Researcher: What surface of the target does this nanobody cover?

Modeller: A patch of strands, loops and neighbouring helices on a Coenzyme Q-binding protein COQ10 START domain-containing protein from Actinokineospora, contacted mainly by CDR3 and CDR1. The structures and binding effects here, however plausible, are only predictions.

Researcher: Both chains are numbered sequentially, without an antibody scheme.

Target: MCHYSHTATAAVPADEVFAYLADVRHLPEFFPRMVSAEPVGEQPSGNREVAIETDVDGERVAAKAWVLVDPETRSLRWGADGPNDYHGCLQVTDIGAGECSIEVSLHTARTDDPDVQSGIEMTVAQLTQAVAAA

Starting nanobody: QVQLVESGGGLVQAGGSLRLSCAASGSLFSSKDMGWYRQAPGKQRELVAAISVDRRTDYADSVKGRFTISRDNAKNTVYLQMNSLKPGDTAVYYCNLDYADAFAEIEYWGQGTQVTVSS

Modelled complex:
């Protein structure tokens, strides 16, 4: 069972980071390789279904993910309904002085280590940059 | 799109051998990890063997030393050599191509091929 994580700080208030990441229209701007994201439904659990396209080695590939935005914890959770228990969490924590901590974690029973770890590191960096520019 | 087609299943006597093949269509095979899963009636689908692009392998404990996974990237084919088969190996065997990154898991599955091991 594999767990991946990355944490960084940003000189941006936590609520501003969370407001940005909670909007599905922004997901392709900070998740690497993601070309498009579109809400397509809702699961019985209340999680949103999002259809995505991602660029894998020059080939555009379609996938579907469930997504849960939780404003009480300032978290974004996502995953797939396959046998590998694939899911991730991005959490924003206020650390004072107009700064926040951004942690991305991801869990899967089956690993693709280079693309998962590098992807979460790039996601945090791109999110931080996108919010700072706004 | 990726399609996966398994072949090579069948009925075999305990102690026998079978070789499963999985032919993949599409351009992703040579860059992605492949695996074999199995599902017996009333049980959850379980990983049997996995092979990375670099041909690193991983096996379920129940099949170590008896099963060998291999891949031929030029033919877009992954193989499972099954030796010393036991009745407990009876299941439908599925080929899988799996990719994951920071947001998505993309899985392709074959239709499955039945393996039946008689005592």
């Amino acid at each position: 069972m594999c767990h991946y994580s990355h944490t960084a700080t940003a000189a941006v208030p936590a609520d501003e980071v969370f407001a940005y990441l909670a909007d599905v229209r922004h997901l392709p701007e900070f998740f690497p390789r993601m070309v498009s994201a579109e809400p397509v439904g809702e699961q019985p659990s209340g999680n949103r279904e999002v259809a995505i396209e991602t660029d894998v080695d020059g080939e555009r590939v379609a996938a579907k993910a469930w997504v849960l935005v939780d404003p009480e914890t300032r978290s974004l959770r996502w995953g797939a309904d396959g046998p590998n228990d694939y899911h991730g969490c991005l959490q924003v924590t206020d650390i004072g002085a107009g700064e926040c901590s951004i942690e991305v974690s991801l869990h899967t029973a089956r690993t693709d280590d280079p693309d998962v770890q590098s992807g979460i590191e790039m996601t945090v960096a791109q999110l931080t940059q996108a919010v700072a520019a706004a | 799109q990726v399609q996966l087609v398994e072949s090579g299943g069948g009925l075999v006597q305990a102690g026998g051998s079978l070789r499963l093949s999985c032919a993949a269509s599409g351009s992703l095979f040579s860059s992605k990890d492949m695996g074999w899963y199995r599902q017996a009636p009333g049980k959850q689908r379980e990983l049997v063997a996995a092979i990375s692009v670099d041909r690193r392998t991983d096996y379920a404990d129940s099949v170590k030393g008896r099963f060998t996974i291999s891949r031929d990237n030029a033919k877009n084919t992954v193989y499972l050599q099954m030796n010393s088969l036991k009745p407990g190996d009876t299941a439908v065997y599925y080929c899988n191509l799996d990719y994951a990154d920071a947001f998505a898991e993309i899985e392709y599955w074959g239709q499955g091929t039945q393996v039946t091991v008689s005592s």

How would you rate isoleucine 106 to leucine, in the binder's CDR3, for affinity?

Modeller: Negative, most likely. Both side chains rest against target Val61 and Ala63, so the contacts don't explain the drop. The starting design remains the parent sequence.

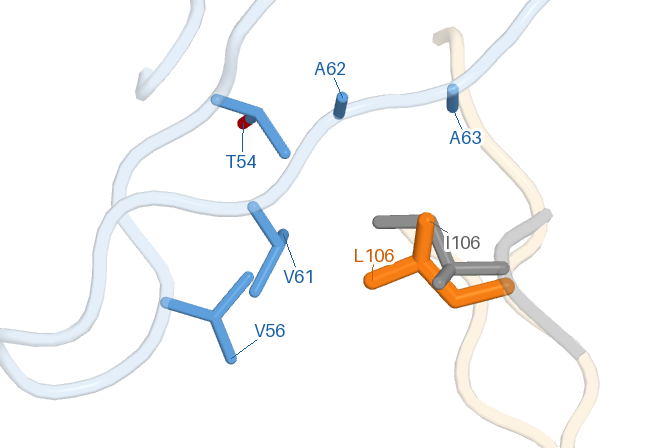
Isoleucine 106 to leucine near target Val61 and Ala63, with the old side chain gray, the new one orange and target residues blue. Each close-up shows one of several predicted models, with close polar atoms joined by dashes; the description keeps to bonds found in a majority of the models.

Researcher: Is the effect of tyrosine 99 to lysine, also in CDR3, positive, negative or null?

Modeller: Null, by prediction, so the parent sequence stays. Tyrosine lies against target Val56 and Asp115. Lysine forms salt bridges with target Asp113 and Asp115, but both it and binder Leu28 lose Val56. Charge pairing may merely offset lost hydrophobic contact.

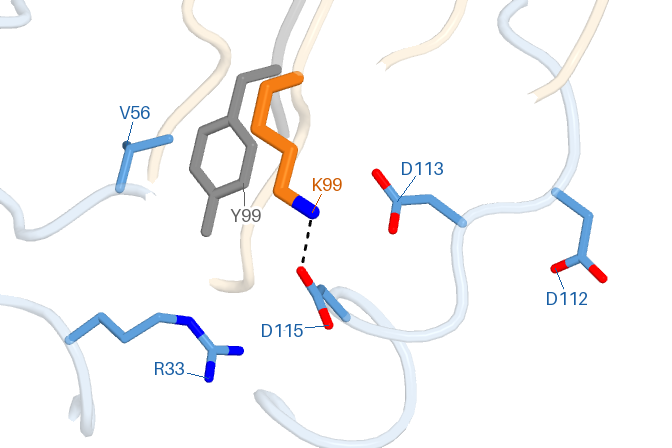
Tyrosine 99 to lysine, with target Val56, Asp113 and Asp115.

Researcher: What is the expected effect of serine 31 to proline in CDR1 with aspartate 101 to glutamate in CDR3?

Modeller: They are expected to diminish binding, and are dropped. Serine hydrogen-bonds to target Asp57, and the aspartate's backbone to target Tyr86. Proline has no hydrogen-bond donor, but this candidate can't be placed reliably, and either mutation could be responsible.

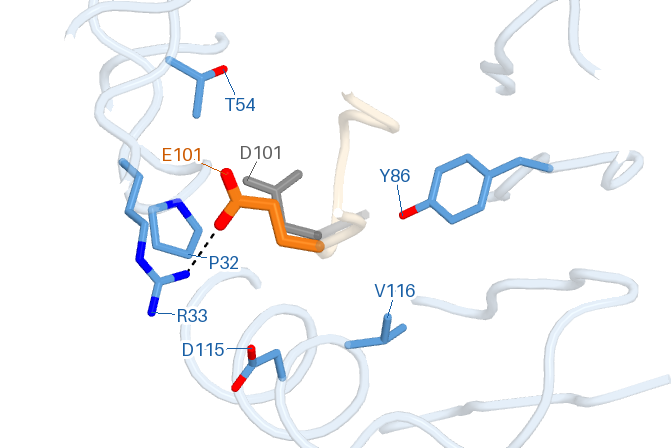
Aspartate 101 to glutamate, with target Arg33 and Tyr86.

Researcher: What are serine 27 to asparagine, leucine 28 to threonine, phenylalanine 103 to asparagine and glutamate 107 to glycine likely to do?

Modeller: Likely diminish binding greatly, so none is kept. No dependable bound structure emerges. In the parent sequence, Phe103 fills a target pocket of Leu27, Phe31, Met34, Ile52, Ala65 and Trp78, which small, polar asparagine should suit poorly. But the other mutations also endanger contacts, with target Glu59, Val56, Pro83 and Asn84.

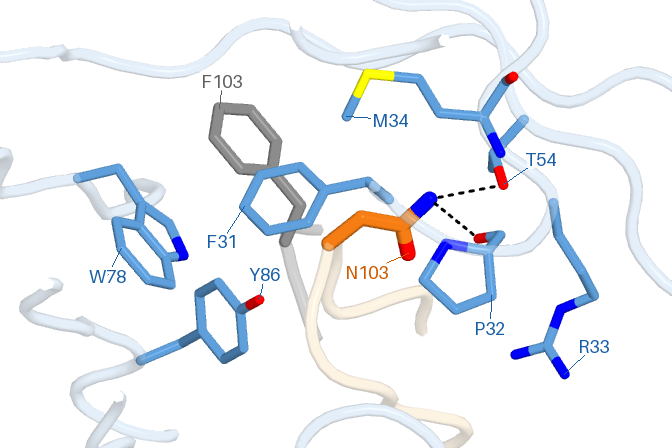
Phenylalanine 103 to asparagine, with target Phe31, Met34 and Trp78.

Researcher: Suppose we introduce aspartate 33 to lysine, glutamate 105 to aspartate, isoleucine 106 to leucine and tyrosine 108 to phenylalanine.

Modeller: Probably little change at all, and the parent sequence stands. Binder Asp105 keeps target Asn84 and Tyr86 and adds a salt bridge to Arg110, while binder Phe108 settles against target Val56 and Val61. However, binder Lys33 loses the backbone bond to target Arg110, and binder Leu106 gains one but leaves target Ala63. Gains and losses may cancel.

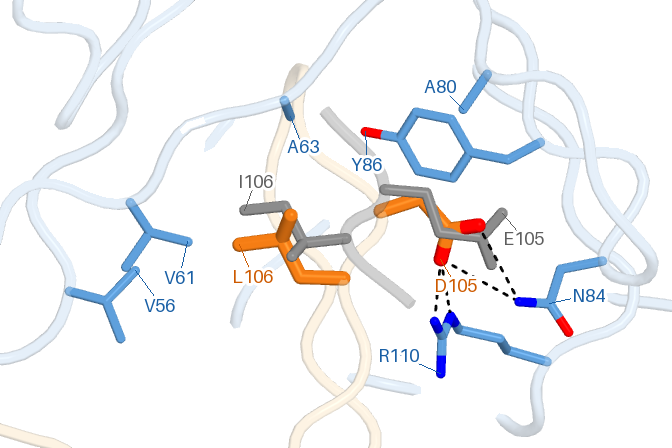
Glutamate 105 to aspartate and isoleucine 106 to leucine, with target Val61, Asn84, Tyr86 and Arg110.

Researcher: How would you rate aspartate 101 to lysine?

Modeller: Strongly negative, most likely, so it is discarded. The aspartate bonds to target Tyr86 through its backbone, and with lysine the binding position becomes uncertain. A long, positive side chain may be unwelcome near target Arg33.

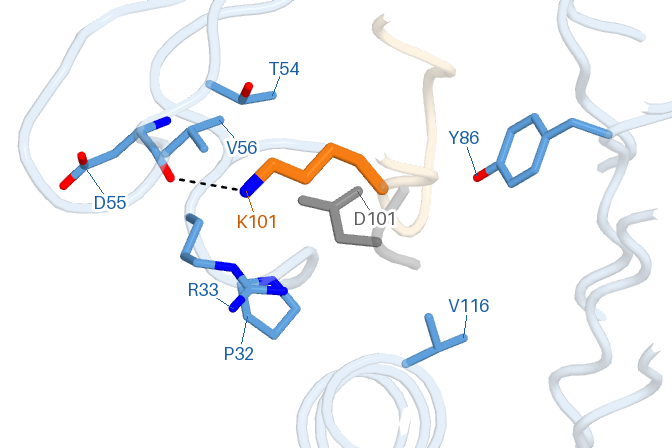
Aspartate 101 to lysine, with target Arg33 and Tyr86.

Researcher: Positive, negative or null for lysine 32 to glycine, aspartate 101 to glycine, alanine 104 to valine and glutamate 105 to serine?

Modeller: Predicted to be very negative, and none carries forward. Glycine cannot keep binder Lys32's salt bridge to target Asp57, and the other mutations alter the CDR3 stretch holding target Asn84 and Tyr86. Without a trustworthy complex, the cause stays open.

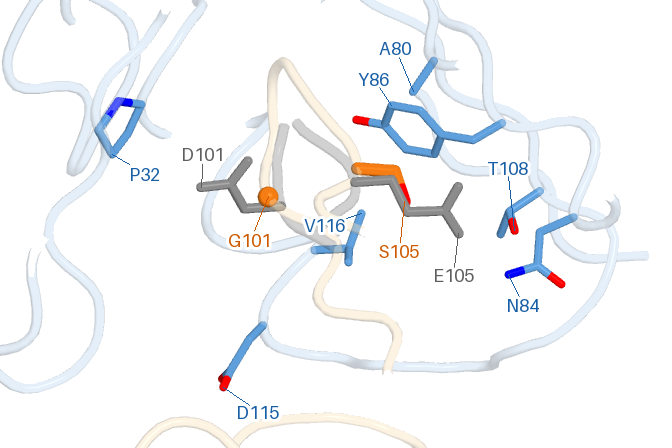
Glutamate 105 to serine and aspartate 101 to glycine, with target Asn84 and Tyr86.

Researcher: What is expected from aspartate 101 to glycine alone?

Modeller: Essentially no effect on predicted binding, so aspartate stays. The backbone bond to target Tyr86 survives, and binder Phe103 additionally reaches target Val67. The acidic side chain therefore seems dispensable, and lysine's cost probably came from what it added.

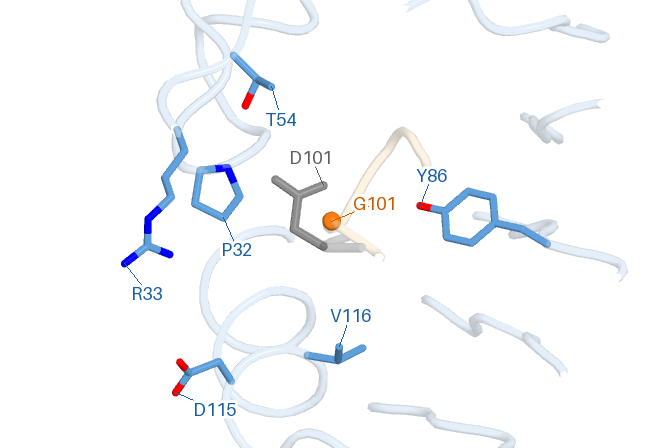
Aspartate 101 to glycine, with target Arg33 and Tyr86.

Researcher: What is serine 31 to asparagine likely to do, with alanine 100, alanine 104 and glutamate 105 each changed to tyrosine?

Modeller: Likely diminish binding sharply, leaving the parent sequence in place. The original CDR3 residues all contact target Tyr86, so bulky rings could crowd that spot. That is an inference, since no convincing arrangement is found and the serine bonded to target Asp57 changes too.

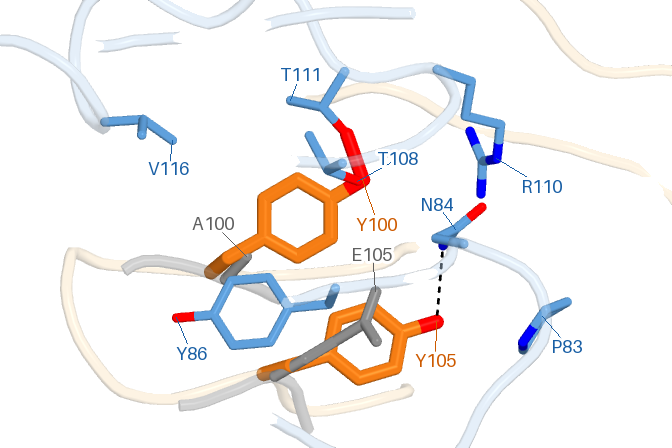
Glutamate 105 and alanine 100 to tyrosine, with target Asn84, Tyr86 and Thr108.

Researcher: Suppose we combine leucine 28 to methionine, aspartate 98 to alanine, aspartate 101 to glutamate and phenylalanine 103 to tyrosine.

Modeller: Binding would probably weaken, so they are set aside. Methionine retains target Val56, and glutamate gains a salt bridge to target Arg33. But alanine only grazes target Arg110, and tyrosine gives up target Leu27, Ala65 and Trp78 while hydrogen-bonding to Thr54 and the Pro32 backbone. This candidate can't separate those effects.

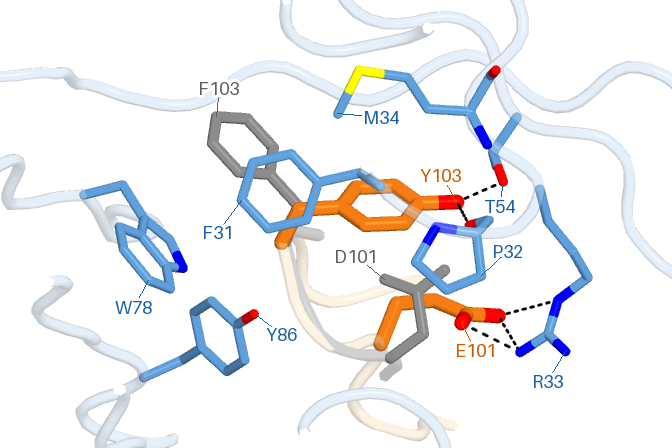
Phenylalanine 103 to tyrosine and aspartate 101 to glutamate, with target Pro32, Arg33, Thr54 and Trp78.

Researcher: Then rate phenylalanine 103 to tyrosine by itself.

Modeller: Negative, most likely, and phenylalanine stays. Tyrosine hydrogen-bonds to target Thr54 and the backbone from Pro32 to Met34, but again loses Leu27, Ala65 and Trp78. The hydroxyl seems to draw the ring toward polar partners, which don't repay the lost hydrophobic fit.

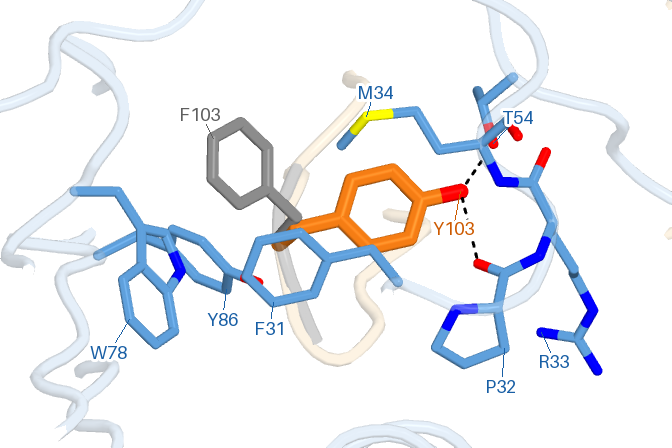
Phenylalanine 103 to tyrosine, with target Pro32, Met34, Thr54 and Trp78.

Researcher: Is valine 53 to arginine in CDR2, with aspartate 98 to valine in CDR3, positive, negative or null?

Modeller: Positive, by prediction, and this candidate becomes the parent sequence. Binder Val53 had no stable partner, whereas arginine forms a salt bridge with target Asp113. Binder Val98 lies against target Arg110 as aspartate did, and framework Tyr37 gains a hydrogen bond to that arginine. Complementing the acidic loop plausibly helps, though neither mutation is isolated.

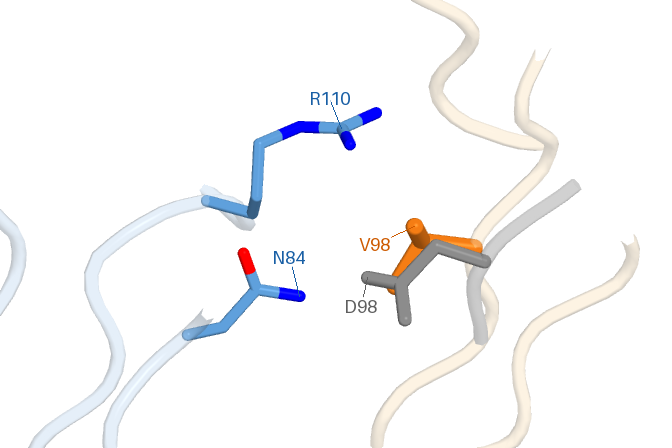
Aspartate 98 to valine, with target Asn84 and Arg110.

Researcher: What is the expected effect of serine 52 to threonine, alanine 100 to glutamine, alanine 104 to threonine and glutamate 107 to leucine?

Modeller: They are expected to enhance binding, and all join the parent sequence. Binder Gln100 trades alanine's contact with target Thr111 for Tyr86 and a hydrogen bond to Thr108. Binder Thr104 keeps its backbone bond to target Tyr86, meets Ile52 and hydrogen-bonds to Thr54. Leucine keeps target Pro83 but loses the Asn84 bond, and binder Thr52 has no lasting contact. Meanwhile, binder Lys32 switches from target Asp57 to Asp113 and Asp115. The new polar pairings may help, but the credit belongs to the set.

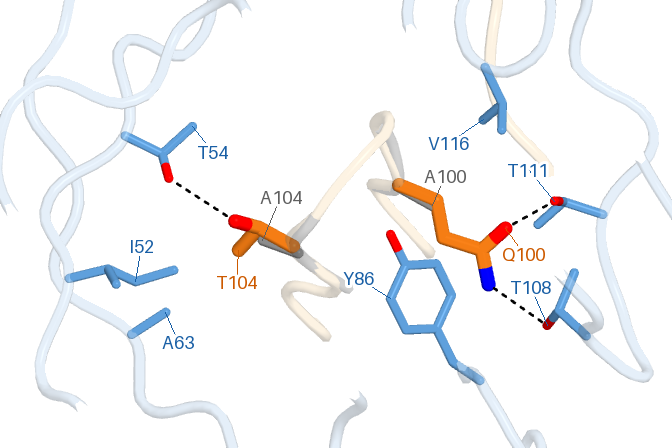
Alanine 100 to glutamine and alanine 104 to threonine, with target Ile52, Thr54, Tyr86 and Thr108.

Researcher: What is aspartate 33 to glutamine, in CDR1, likely to do?

Modeller: Likely enhance binding, so it is carried forward. Aspartate sat against target Thr111, while glutamine only brushes that loop and Asn84, so its own contacts explain little. Binder Asp58, however, gains a salt bridge to target Arg110. Removing a competing negative charge may favor that pairing.

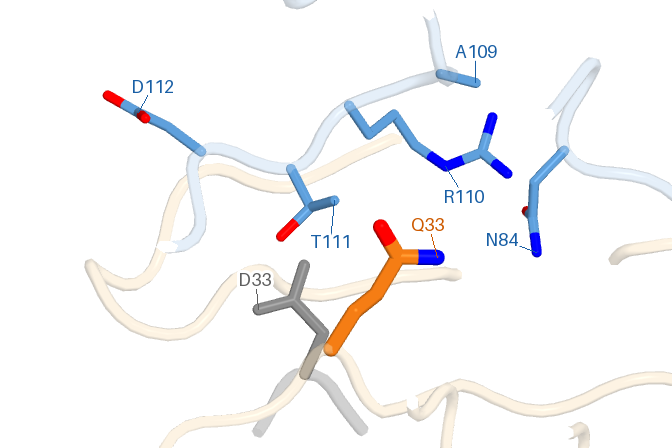
Aspartate 33 to glutamine, with target Asn84, Arg110 and Thr111.

Researcher: Suppose we make lysine 32 to alanine, arginine 56 to isoleucine, threonine 104 to valine and glutamate 105 to aspartate.

Modeller: Binding would probably weaken greatly, so the parent sequence is retained. No reliable complex is predicted. The mutations remove the side chains pairing with target Asp113, Asp115, the Arg110 backbone and Thr54, and shorten the one reaching Asn84. Those polar links may matter collectively.

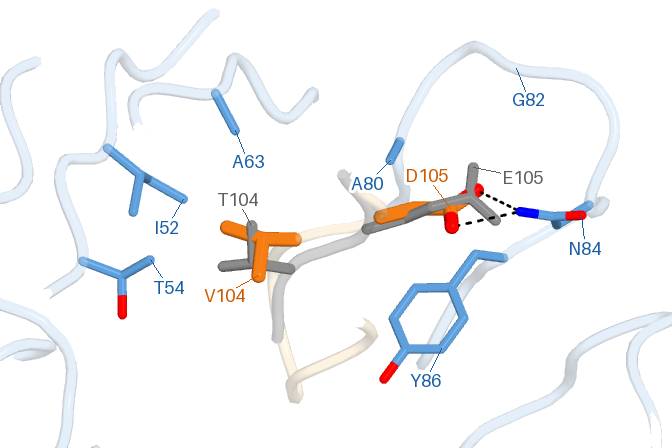
Glutamate 105 to aspartate and threonine 104 to valine, with target Thr54, Asn84 and Tyr86.

Researcher: Which design is best overall?

Modeller: The candidate that added glutamine 33, carrying Thr52, Arg53, Val98, Gln100, Thr104 and Leu107 too. Its interface is modelled with confidence, and its predicted binding is far better than the starting design's.

Final nanobody: QVQLVESGGGLVQAGGSLRLSCAASGSLFSSKQMGWYRQAPGKQRELVAAITRDRRTDYADSVKGRFTISRDNAKNTVYLQMNSLKPGDTAVYYCNLVYQDAFTEILYWGQGTQVTVSS

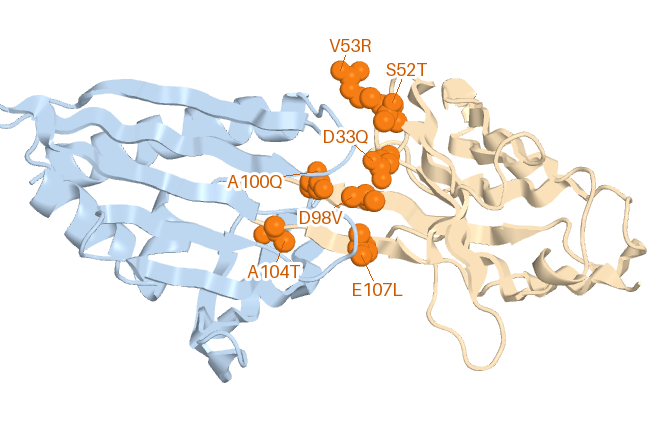
The final complex, with the target pale blue, the binder pale orange and side chains that differ from the start as orange spheres.

Researcher: What does this target want from a binder?

Modeller: The predictions favor phenylalanine at binder position 103 in the hydrophobic pocket, with the surrounding CDR3 backbone bonded to target Tyr86 and Trp78. They favor polar partners alongside it: binder Gln100, Thr104 and Glu105 for target Thr108, Thr54 and Asn84. Hydrophobic binder side chains cover target Val56 (Leu28 and Tyr99), Val61 (Ile106) and Pro83 (Leu107).

At the edge, they favor basic binder residues at 32 and 53 by the target's acidic stretch from Asp112 to Asp115, Arg56 and Asp58 engaging target Arg110, and neutral glutamine at 33. Many of these preferences rest on combined mutations. The clearest things to avoid in the binder, each predicted to cost binding alone, are tyrosine at 103, lysine at 101 and leucine at 106.